The target is the CRISPR type III-B/RAMP module-associated protein Cmr5 from Candidatus Verstraetearchaeota.

Target sequence: MSTYDVLRKFAPDASQIVRYVYFKSLARAEQELSPIRNKLLPLGEIGRGFFDAMKGVYVSAKERDKTSFFMKLYRHGDPKEILQMAEKFKNEAFRSTADDYERGFLICWEIMLRTLSSLKEEYPDYPLKDEQPQAAEVKTEEESFEVAPRKKSKEKEKNRSKNKDKDKDKDKD

Starting nanobody, numbered sequentially along the chain: EVQLVESGGGVVQPGGSLRLSCVASRIRSSLRVLAWYRQTPGNQRDWLATIGITDSTEYADSVKGRFTVSRDNAKNTVYLQMNSLRPEDTALYYCRDQMPLYWGQGTLVTVSS

Co-folded model of the target and the binder:
């Protein structure tokens, strides 16, 4: 399995960080970084490069530095140019001169830029909406995301029904 | 580990010029977005200039026309040419990788008569 194929298993995590930052869910982005770090750093320098790219997206949004690379693309980037940059990073990651750190870094940015491009095509005005004043809810602004715990996954759950049967005792609750 | 090392700071008279350098290690600067910031005591770091992957440049209004950022990929180095320096340009100057958001250690520029 190639190095690229190994890192592609983490593509959903990289895309998810971009989505959380895109929609200003910084508390959720922060919560995801530690588990992902624990999965990536054991891979060595290639995992560290991949993680550094993901963390860079989160930190640029948290600092609100509109001059950072990600924030300029997020607010003003053209989706087509972002995709061209993603292709450049992919090509550079496959050059024989790239070391493991650089390869992981560039592969992750390729993934994140493709995700960003798609989001900007679908929600082009969202990045320019000014956030509601966050200073008034200092210590709890990260917890003001929807209180409901992402149980949309449960979608349900389906529950149902079936009941099948035996599982029944452990729904303890 | 990625490192950014600034140099070229020093003491210069008002109206003078300095050229700062930022040497990158463990990364190719041509594949990074690098920026210059400065900080005076008691204040936040202020963004000054950025050079993008295609060598496009952007400047803060406070330095536009006086400062120029450039890159030498063969030396893995980014430069900040500072002209027409003023006493209020006295600060620690930092290079920053804008993609993983790493800082250099800074180089001091003092503009005084």
């Amino acid at each position: 399995m190639s190095t690229y194929d190994v890192l592609r298993k983490f593509a959903p995590d990289a895309s998810q960080i971009v989505r959380y930052v895109y929609f200003k869910s910084l508390a959720r982005a922060e919560q995801e970084l530690s588990p992902i770090r624990n999965k990536l750093l054991p891979l060595g320098e290639i995992g560290r490069g991949f993680f550094d790219a993901m963390k860079g997206v989160y930190v640029s949004a948290k600092e609100r530095d509109k001059t950072s690379f990600f924030m300029k693309l997020y607010r003003h980037g053209d989706p087509k140019e972002i995709l061209q940059m993603a292709e450049k990073f992919k090509n550079e990651a496959f050059r024989s001169t790239a070391d493991d750190y650089e390869r992981g870094f560039l592969i992750c940015w390729e993934i994140m830029l493709r995700t960003l491009s798609s989001l900007k095509e679908e929600y082009p005005d969202y990045p320019l909406k000014d956030e509601q004043p966050q200073a008034a809810e200092v210590k709890t602004e990260e917890e003001s995301f929807e209180v409901a715990p992402r149980k949309k996954s449960k979608e349900k759950e389906k529950n149902r029904s079936k009941n099948k049967d035996k599982d029944k005792d452990k729904d303890k609750d | 580990e990625v490192q950014l090392v600034e140099s070229g700071g020093g003491v210069v008279q008002p109206g003078g010029s300095l050229r700062l350098s930022c040497v990158a290690s463990r990364i190719r600067s041509s594949l990074r977005v690098l920026a210059w910031y400065r900080q005076t005591p008691g204040n936040q770091r202020d963004w000054l200039a950025t050079i993008g992957i295609t060598d496009s440049t952007e400047y803060a209004d406070s330095v536009k026309g006086r400062f120029t950022v450039s890159r030498d990929n063969a030396k893995n180095t980014v430069y900040l040419q500072m002209n027409s320096l003023r006493p209020e340009d006295t600060a620690l100057y930092y290079c920053r990788d804008q993609m993983p958001l790493y800082w250099g250690q800074g180089t001091l520029v003092t503009v005084s008569s």

All structures and binding changes described here are computational predictions, not laboratory measurements.

It is through Arg96Gln that the binder is first modified, at a CDR3 arginine that forms salt bridges with target Glu63 and Asp65. Its predicted affinity falls. The glutamine only grazes Asp65, and the pose shifts: binder Gln98 gains a hydrogen bond to the backbone of target Phe69, while binder Leu101 and Tyr102 lose their contacts with target Gly56 and Asp52, respectively. A neutral amide is probably a poor replacement for a positive charge beside two carboxylates.

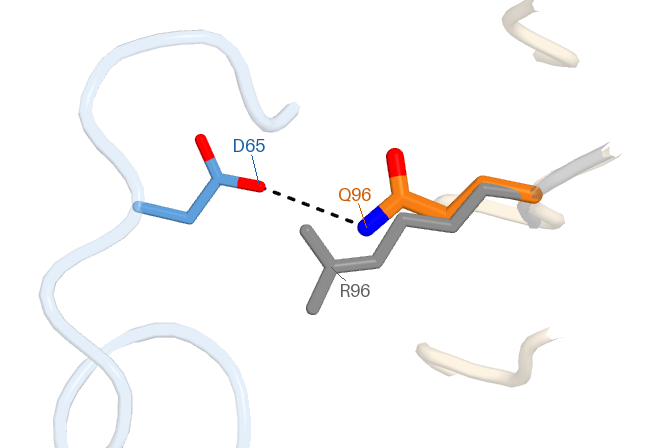
Arg96Gln near target Asp65, with the old binder laid onto the new pose; the old side chain is gray, the new one orange and target residues blue. These views use one predicted model apiece and draw its polar contacts as dashes; only those that persist from model to model count as bonds in the text.

Consider Val33Ile, in CDR1, where the valine rests against target Phe69. Relative to the working design, still the starting sequence, predicted affinity is sharply lowered. Isoleucine meets the same ring, so the contacts do not explain the loss, though there may be too little room for an extra methylene group.

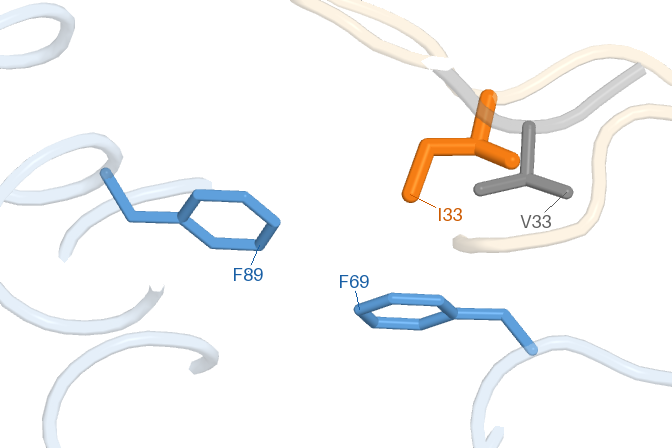
Val33Ile with target Phe69 and Phe89.

The binder is altered by Met99Val, at a CDR3 methionine that lies against target Phe69, Phe89, Phe105 and Trp109. Its modelled grip is thereby greatly loosened. Valine keeps the other aromatic partners but no longer reaches Phe89. This cluster appears to need the length and flexibility of methionine, which a short, branched side chain lacks.

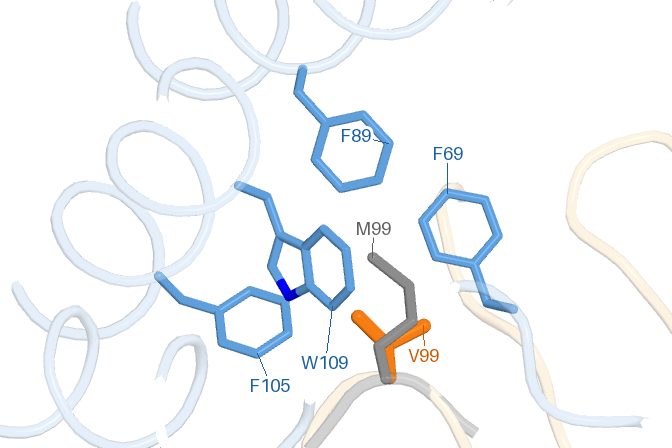
Met99Val with target Phe69, Phe89, Phe105 and Trp109.

Tyr102Ser replaces a CDR3 tyrosine that is hydrogen-bonded to target Asp52. Relative to the working design, it makes the predicted interaction neither appreciably stronger nor weaker. Serine has no lasting contact with the target, and binder Leu101 loses its contact with target Gly56. The tyrosine's hydrogen bond seems to contribute little, perhaps because water can satisfy the aspartate equally well.

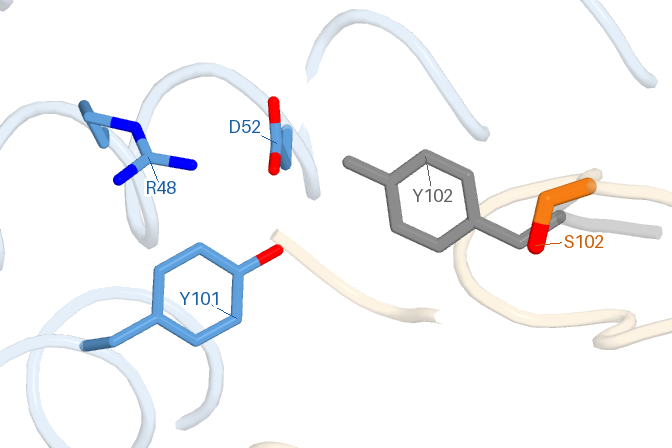
Tyr102Ser with target Arg48, Asp52 and Tyr101.

Leu101Tyr changes a CDR3 leucine that sits on Gly56, Val59 and Ser60 of a target helix. What the substitution does is boost predicted binding, and this mutant becomes the working design. Tyrosine preserves the packing and adds a hydrogen bond to target Asp65, as does binder Gln98. The gain plausibly comes from a ring that covers the helix while placing its hydroxyl within reach of the neighboring loop.

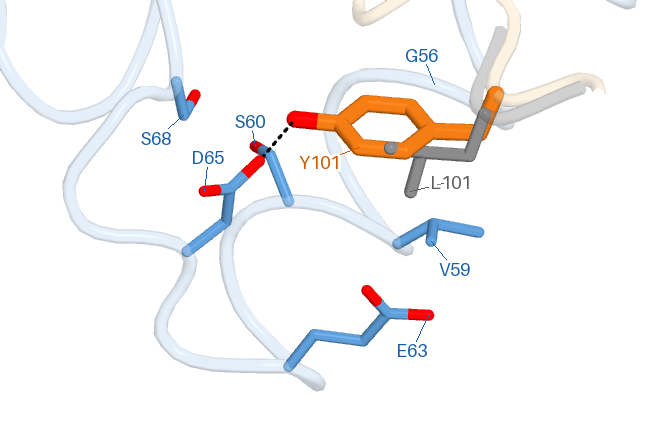
Leu101Tyr with target Gly56, Val59, Ser60 and Asp65, the old binder laid onto the new pose.

Next is Arg28Gly, at a CDR1 residue whose backbone hydrogen-bonds to target Glu102. Computed binding persists essentially unchanged, and the substitution is not kept. The pose shifts, but glycine makes the same bond. A main-chain contact needs no particular side chain, which may be why the arginine is dispensable.

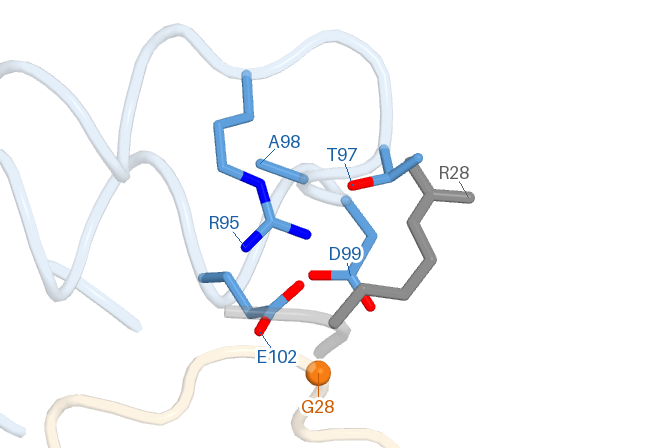
Arg28Gly with target Arg95, Asp99 and Glu102.

Through Arg96Tyr, the binder is modified again at the arginine, which in the working design pairs with target Glu63. Its predicted affinity falls steeply. No reliable pose emerges for this mutant, so its contacts cannot be described. Together with the glutamine result, this suggests that the position needs its positive charge, and a rigid ring may also be hard to accommodate.

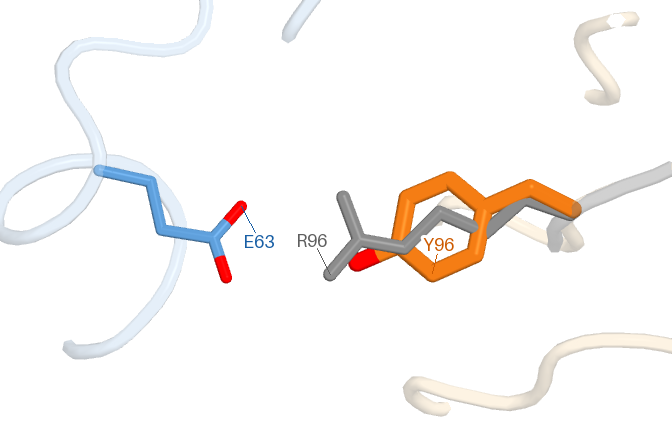
Arg96Tyr with target Glu63, the mutant laid onto the earlier design's pose.

Consider Pro100Ala, which replaces a CDR3 proline in contact with target Phe105. Predicted affinity is raised, and the substitution joins Leu101Tyr in the working design. The pose shifts, leaving alanine in only light contact with target Asp52, Lys55, Gly56 and Phe105. Such slight contacts hardly account for the gain. Removing proline's constraint on the backbone may instead let the loop settle more favorably.

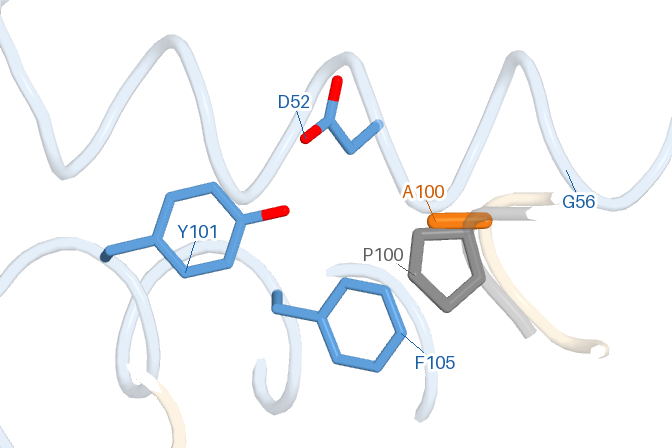
Pro100Ala with target Asp52, Gly56 and Phe105.

The binder is altered by Arg32Ile, at a CDR1 arginine that leans on target Phe105. Its modelled grip stays about as it was, and arginine is retained. Isoleucine makes no persistent contact, and binder Ser29 loses its backbone hydrogen bond to target Glu102. Meanwhile, binder Ile27 packs against Glu102, the backbone of binder Val2 bonds to target Tyr101, and binder Arg28 approaches the like-charged target Arg95. These small gains and losses may simply cancel.

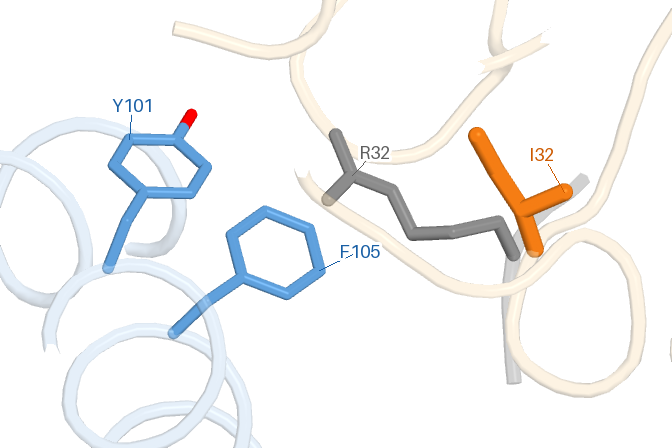
Arg32Ile with target Tyr101 and Phe105.

Met99Ala shortens the methionine that spans target Phe69, Phe89, Phe105 and Trp109. Relative to the working design, it makes the predicted interaction far weaker. Alanine retains Phe105 and Trp109 but loses both Phe69 and Phe89. The pose shifts, and a new contact between binder Ile27 and target Glu102 does not compensate. As with valine, the likely cause is an underfilled aromatic cluster.

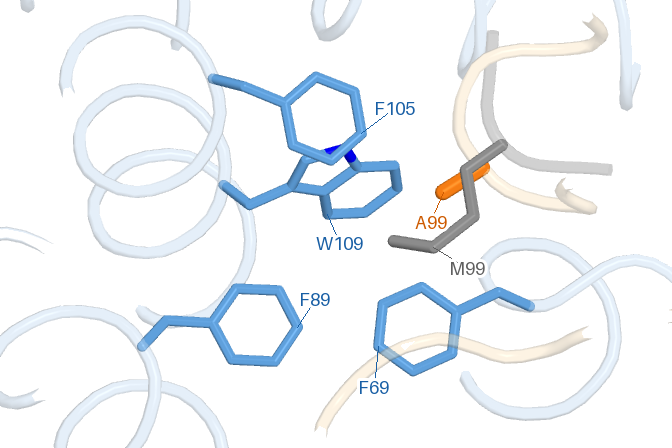
Met99Ala with target Phe69, Phe89, Phe105 and Trp109.

Tyr102Ile removes a ring that now both packs against and hydrogen-bonds to target Asp52. What this does is leave predicted binding much as it was, so the working design stands. Isoleucine merely brushes target Asp52 and Tyr101. Since a small polar residue and a branched hydrophobic one are both tolerated, the position probably bears little of the load.

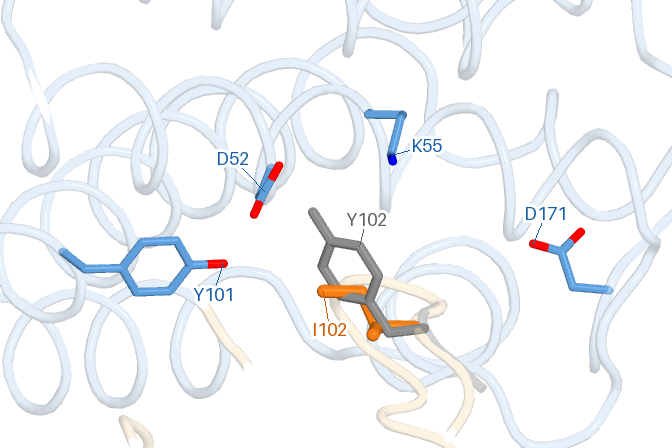
Tyr102Ile with target Asp52, Lys55 and Tyr101.

Next is Ser29Asp/Leu31Thr/Arg96Tyr/Tyr101Arg. In CDR1, the backbone of Ser29 bonds to target Glu102, and Leu31 lies against target Lys88, Phe89, Glu92 and Leu106. In CDR3, Arg96 pairs with target Glu63, and Tyr101 covers target Gly56, Val59 and Ser60 while bonding to Asp65. Computed binding deteriorates markedly.

In this mutant, binder Asp29 has no stable partner, and Thr31 keeps the leucine's contacts except Lys88. Binder Tyr96 hydrogen-bonds to Asp65, while Arg101 forms salt bridges with Glu63 and Asp65 but packs only against Ser60. Binder Trp47 and Thr50 also lose contact with target Thr67, and binder Gln98 loses its bond to Asp65. Arg96Tyr, damaging on its own, is a likely contributor, although the effects cannot be separated. Supplying the charge from position 101 does not rescue this combination.

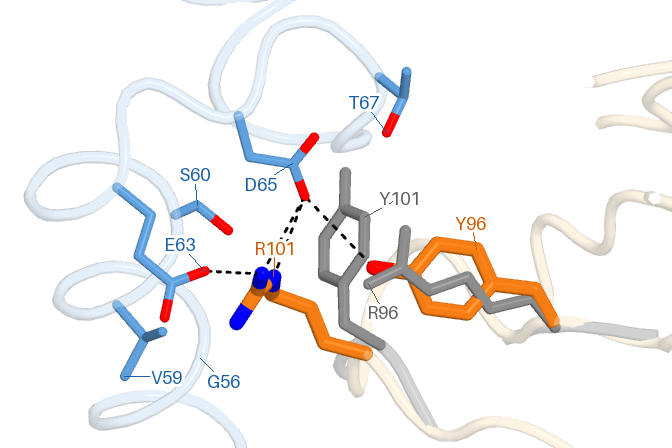
Tyr101Arg and Arg96Tyr with target Ser60, Glu63, Asp65 and Thr67, the old binder laid onto the new pose.

Through Tyr102Phe, the binder gives up the hydroxyl of the tyrosine that touches and bonds to target Asp52. Its predicted affinity holds roughly steady, and the tyrosine stays. Phenylalanine still rests on Asp52. Elsewhere, binder Ile27 meets target Glu102, binder Arg28 bonds to the backbone of target Thr97, and binder Tyr101 bonds to target Ser68, with no evident net benefit. The bond to Asp52 again appears optional.

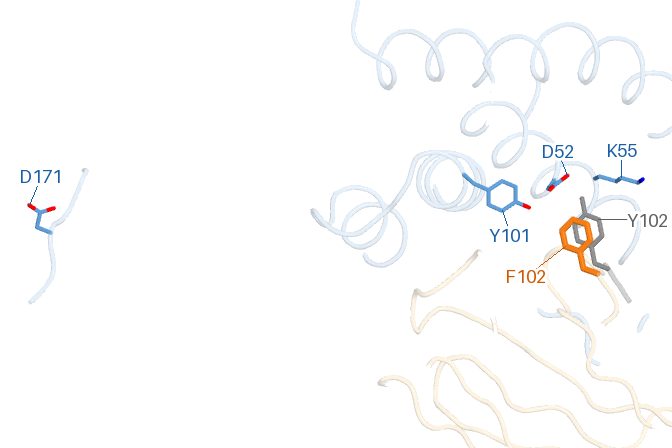
Tyr102Phe with target Asp52, Lys55 and Tyr101.

Consider Ser29Phe, at the CDR1 serine whose backbone bonds to target Glu102. Predicted affinity is neither noticeably raised nor lowered, and the substitution is set aside. The bond disappears, and the ring finds no consistent partner. The position is probably peripheral, since neither the lost bond nor the added bulk matters much.

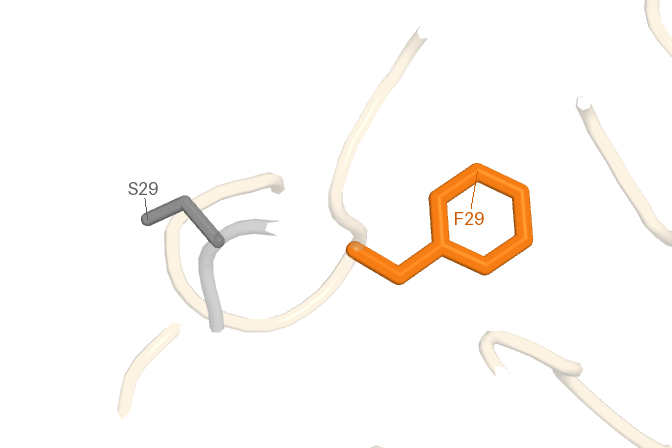
Ser29Phe with the old binder laid onto the new pose, and no target residue close enough to be drawn.

The binder is altered by Ile27Gln/Thr54Gly/Glu58Asp/Tyr101Leu. Beforehand, Ile27 in CDR1 rests on the target's Tyr101, while in CDR2 Thr54 has no regular contact and Glu58 forms a salt bridge with target Lys72. The binder's own Tyr101 packs against target Gly56, Val59 and Ser60 and bonds to Asp65. The modelled grip is tightened, and this mutant becomes the working design.

Binder Gln27 only skims target Glu102, Gly54 remains without a partner, and Asp58 preserves the salt bridge. The restored Leu101 contacts just Gly56 and Val59. In the shifted pose, binder Tyr37 hydrogen-bonds to target Asp65 and Thr67, and binder Ile53 gains contact with target Met85. Binder Thr50 loses its contact with Thr67, and Gln98 its bond to Asp65. Better overall seating may explain the gain, but no single substitution can be credited, and the result does not show that leucine is superior to tyrosine.

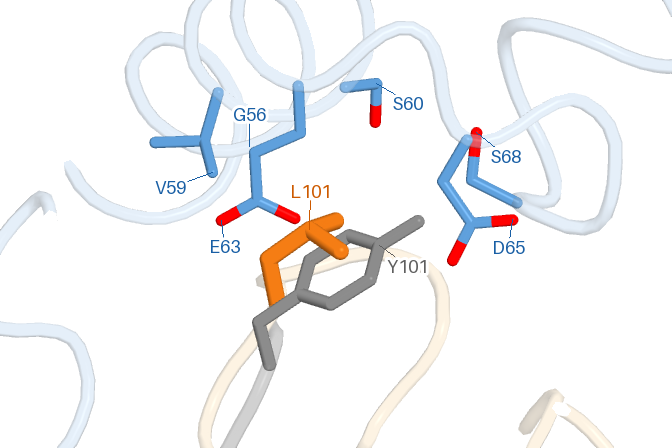
Tyr101Leu with target Gly56, Val59, Ser60 and Asp65.

This mutant is the best design overall, with a confidently modelled interface and far stronger predicted binding than the starting nanobody. It differs from the start by Ile27Gln/Thr54Gly/Glu58Asp/Pro100Ala, position 101 having returned to leucine.

Final sequence: EVQLVESGGGVVQPGGSLRLSCVASRQRSSLRVLAWYRQTPGNQRDWLATIGIGDSTDYADSVKGRFTVSRDNAKNTVYLQMNSLRPEDTALYYCRDQMALYWGQGTLVTVSS

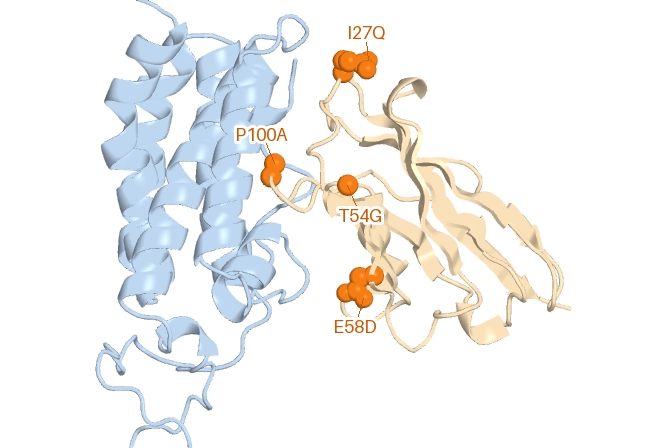
The whole final complex, with the target pale blue, the binder pale orange and side chains that differ from the start shown as orange spheres.

Against this target, the predictions favor a long, flexible hydrophobic side chain at binder position 99, where methionine spans target Phe69, Phe89, Phe105 and Trp109, and a positive charge at 96, where arginine pairs with target Glu63. They also favor a compact valine at 33 against target Phe69, and alanine over proline at 100. At 101, either leucine or tyrosine can cover target Gly56 and Val59, with tyrosine ahead in the only direct comparison.

Around this core, the best model has binder Leu31 and Ile53 against target Phe89, binder Tyr37, Trp47 and Gln98 engaging the loop around target Thr67, and binder Arg26 and Asp58 paired with target Glu45 and Lys72, respectively, although none of these positions is tested alone. Binder positions 28, 29, 32 and 102 tolerate the single substitutions tried but gain nothing from them. The changes the predictions disfavor are shortening Met99, neutralizing Arg96 and enlarging Val33, even by one carbon.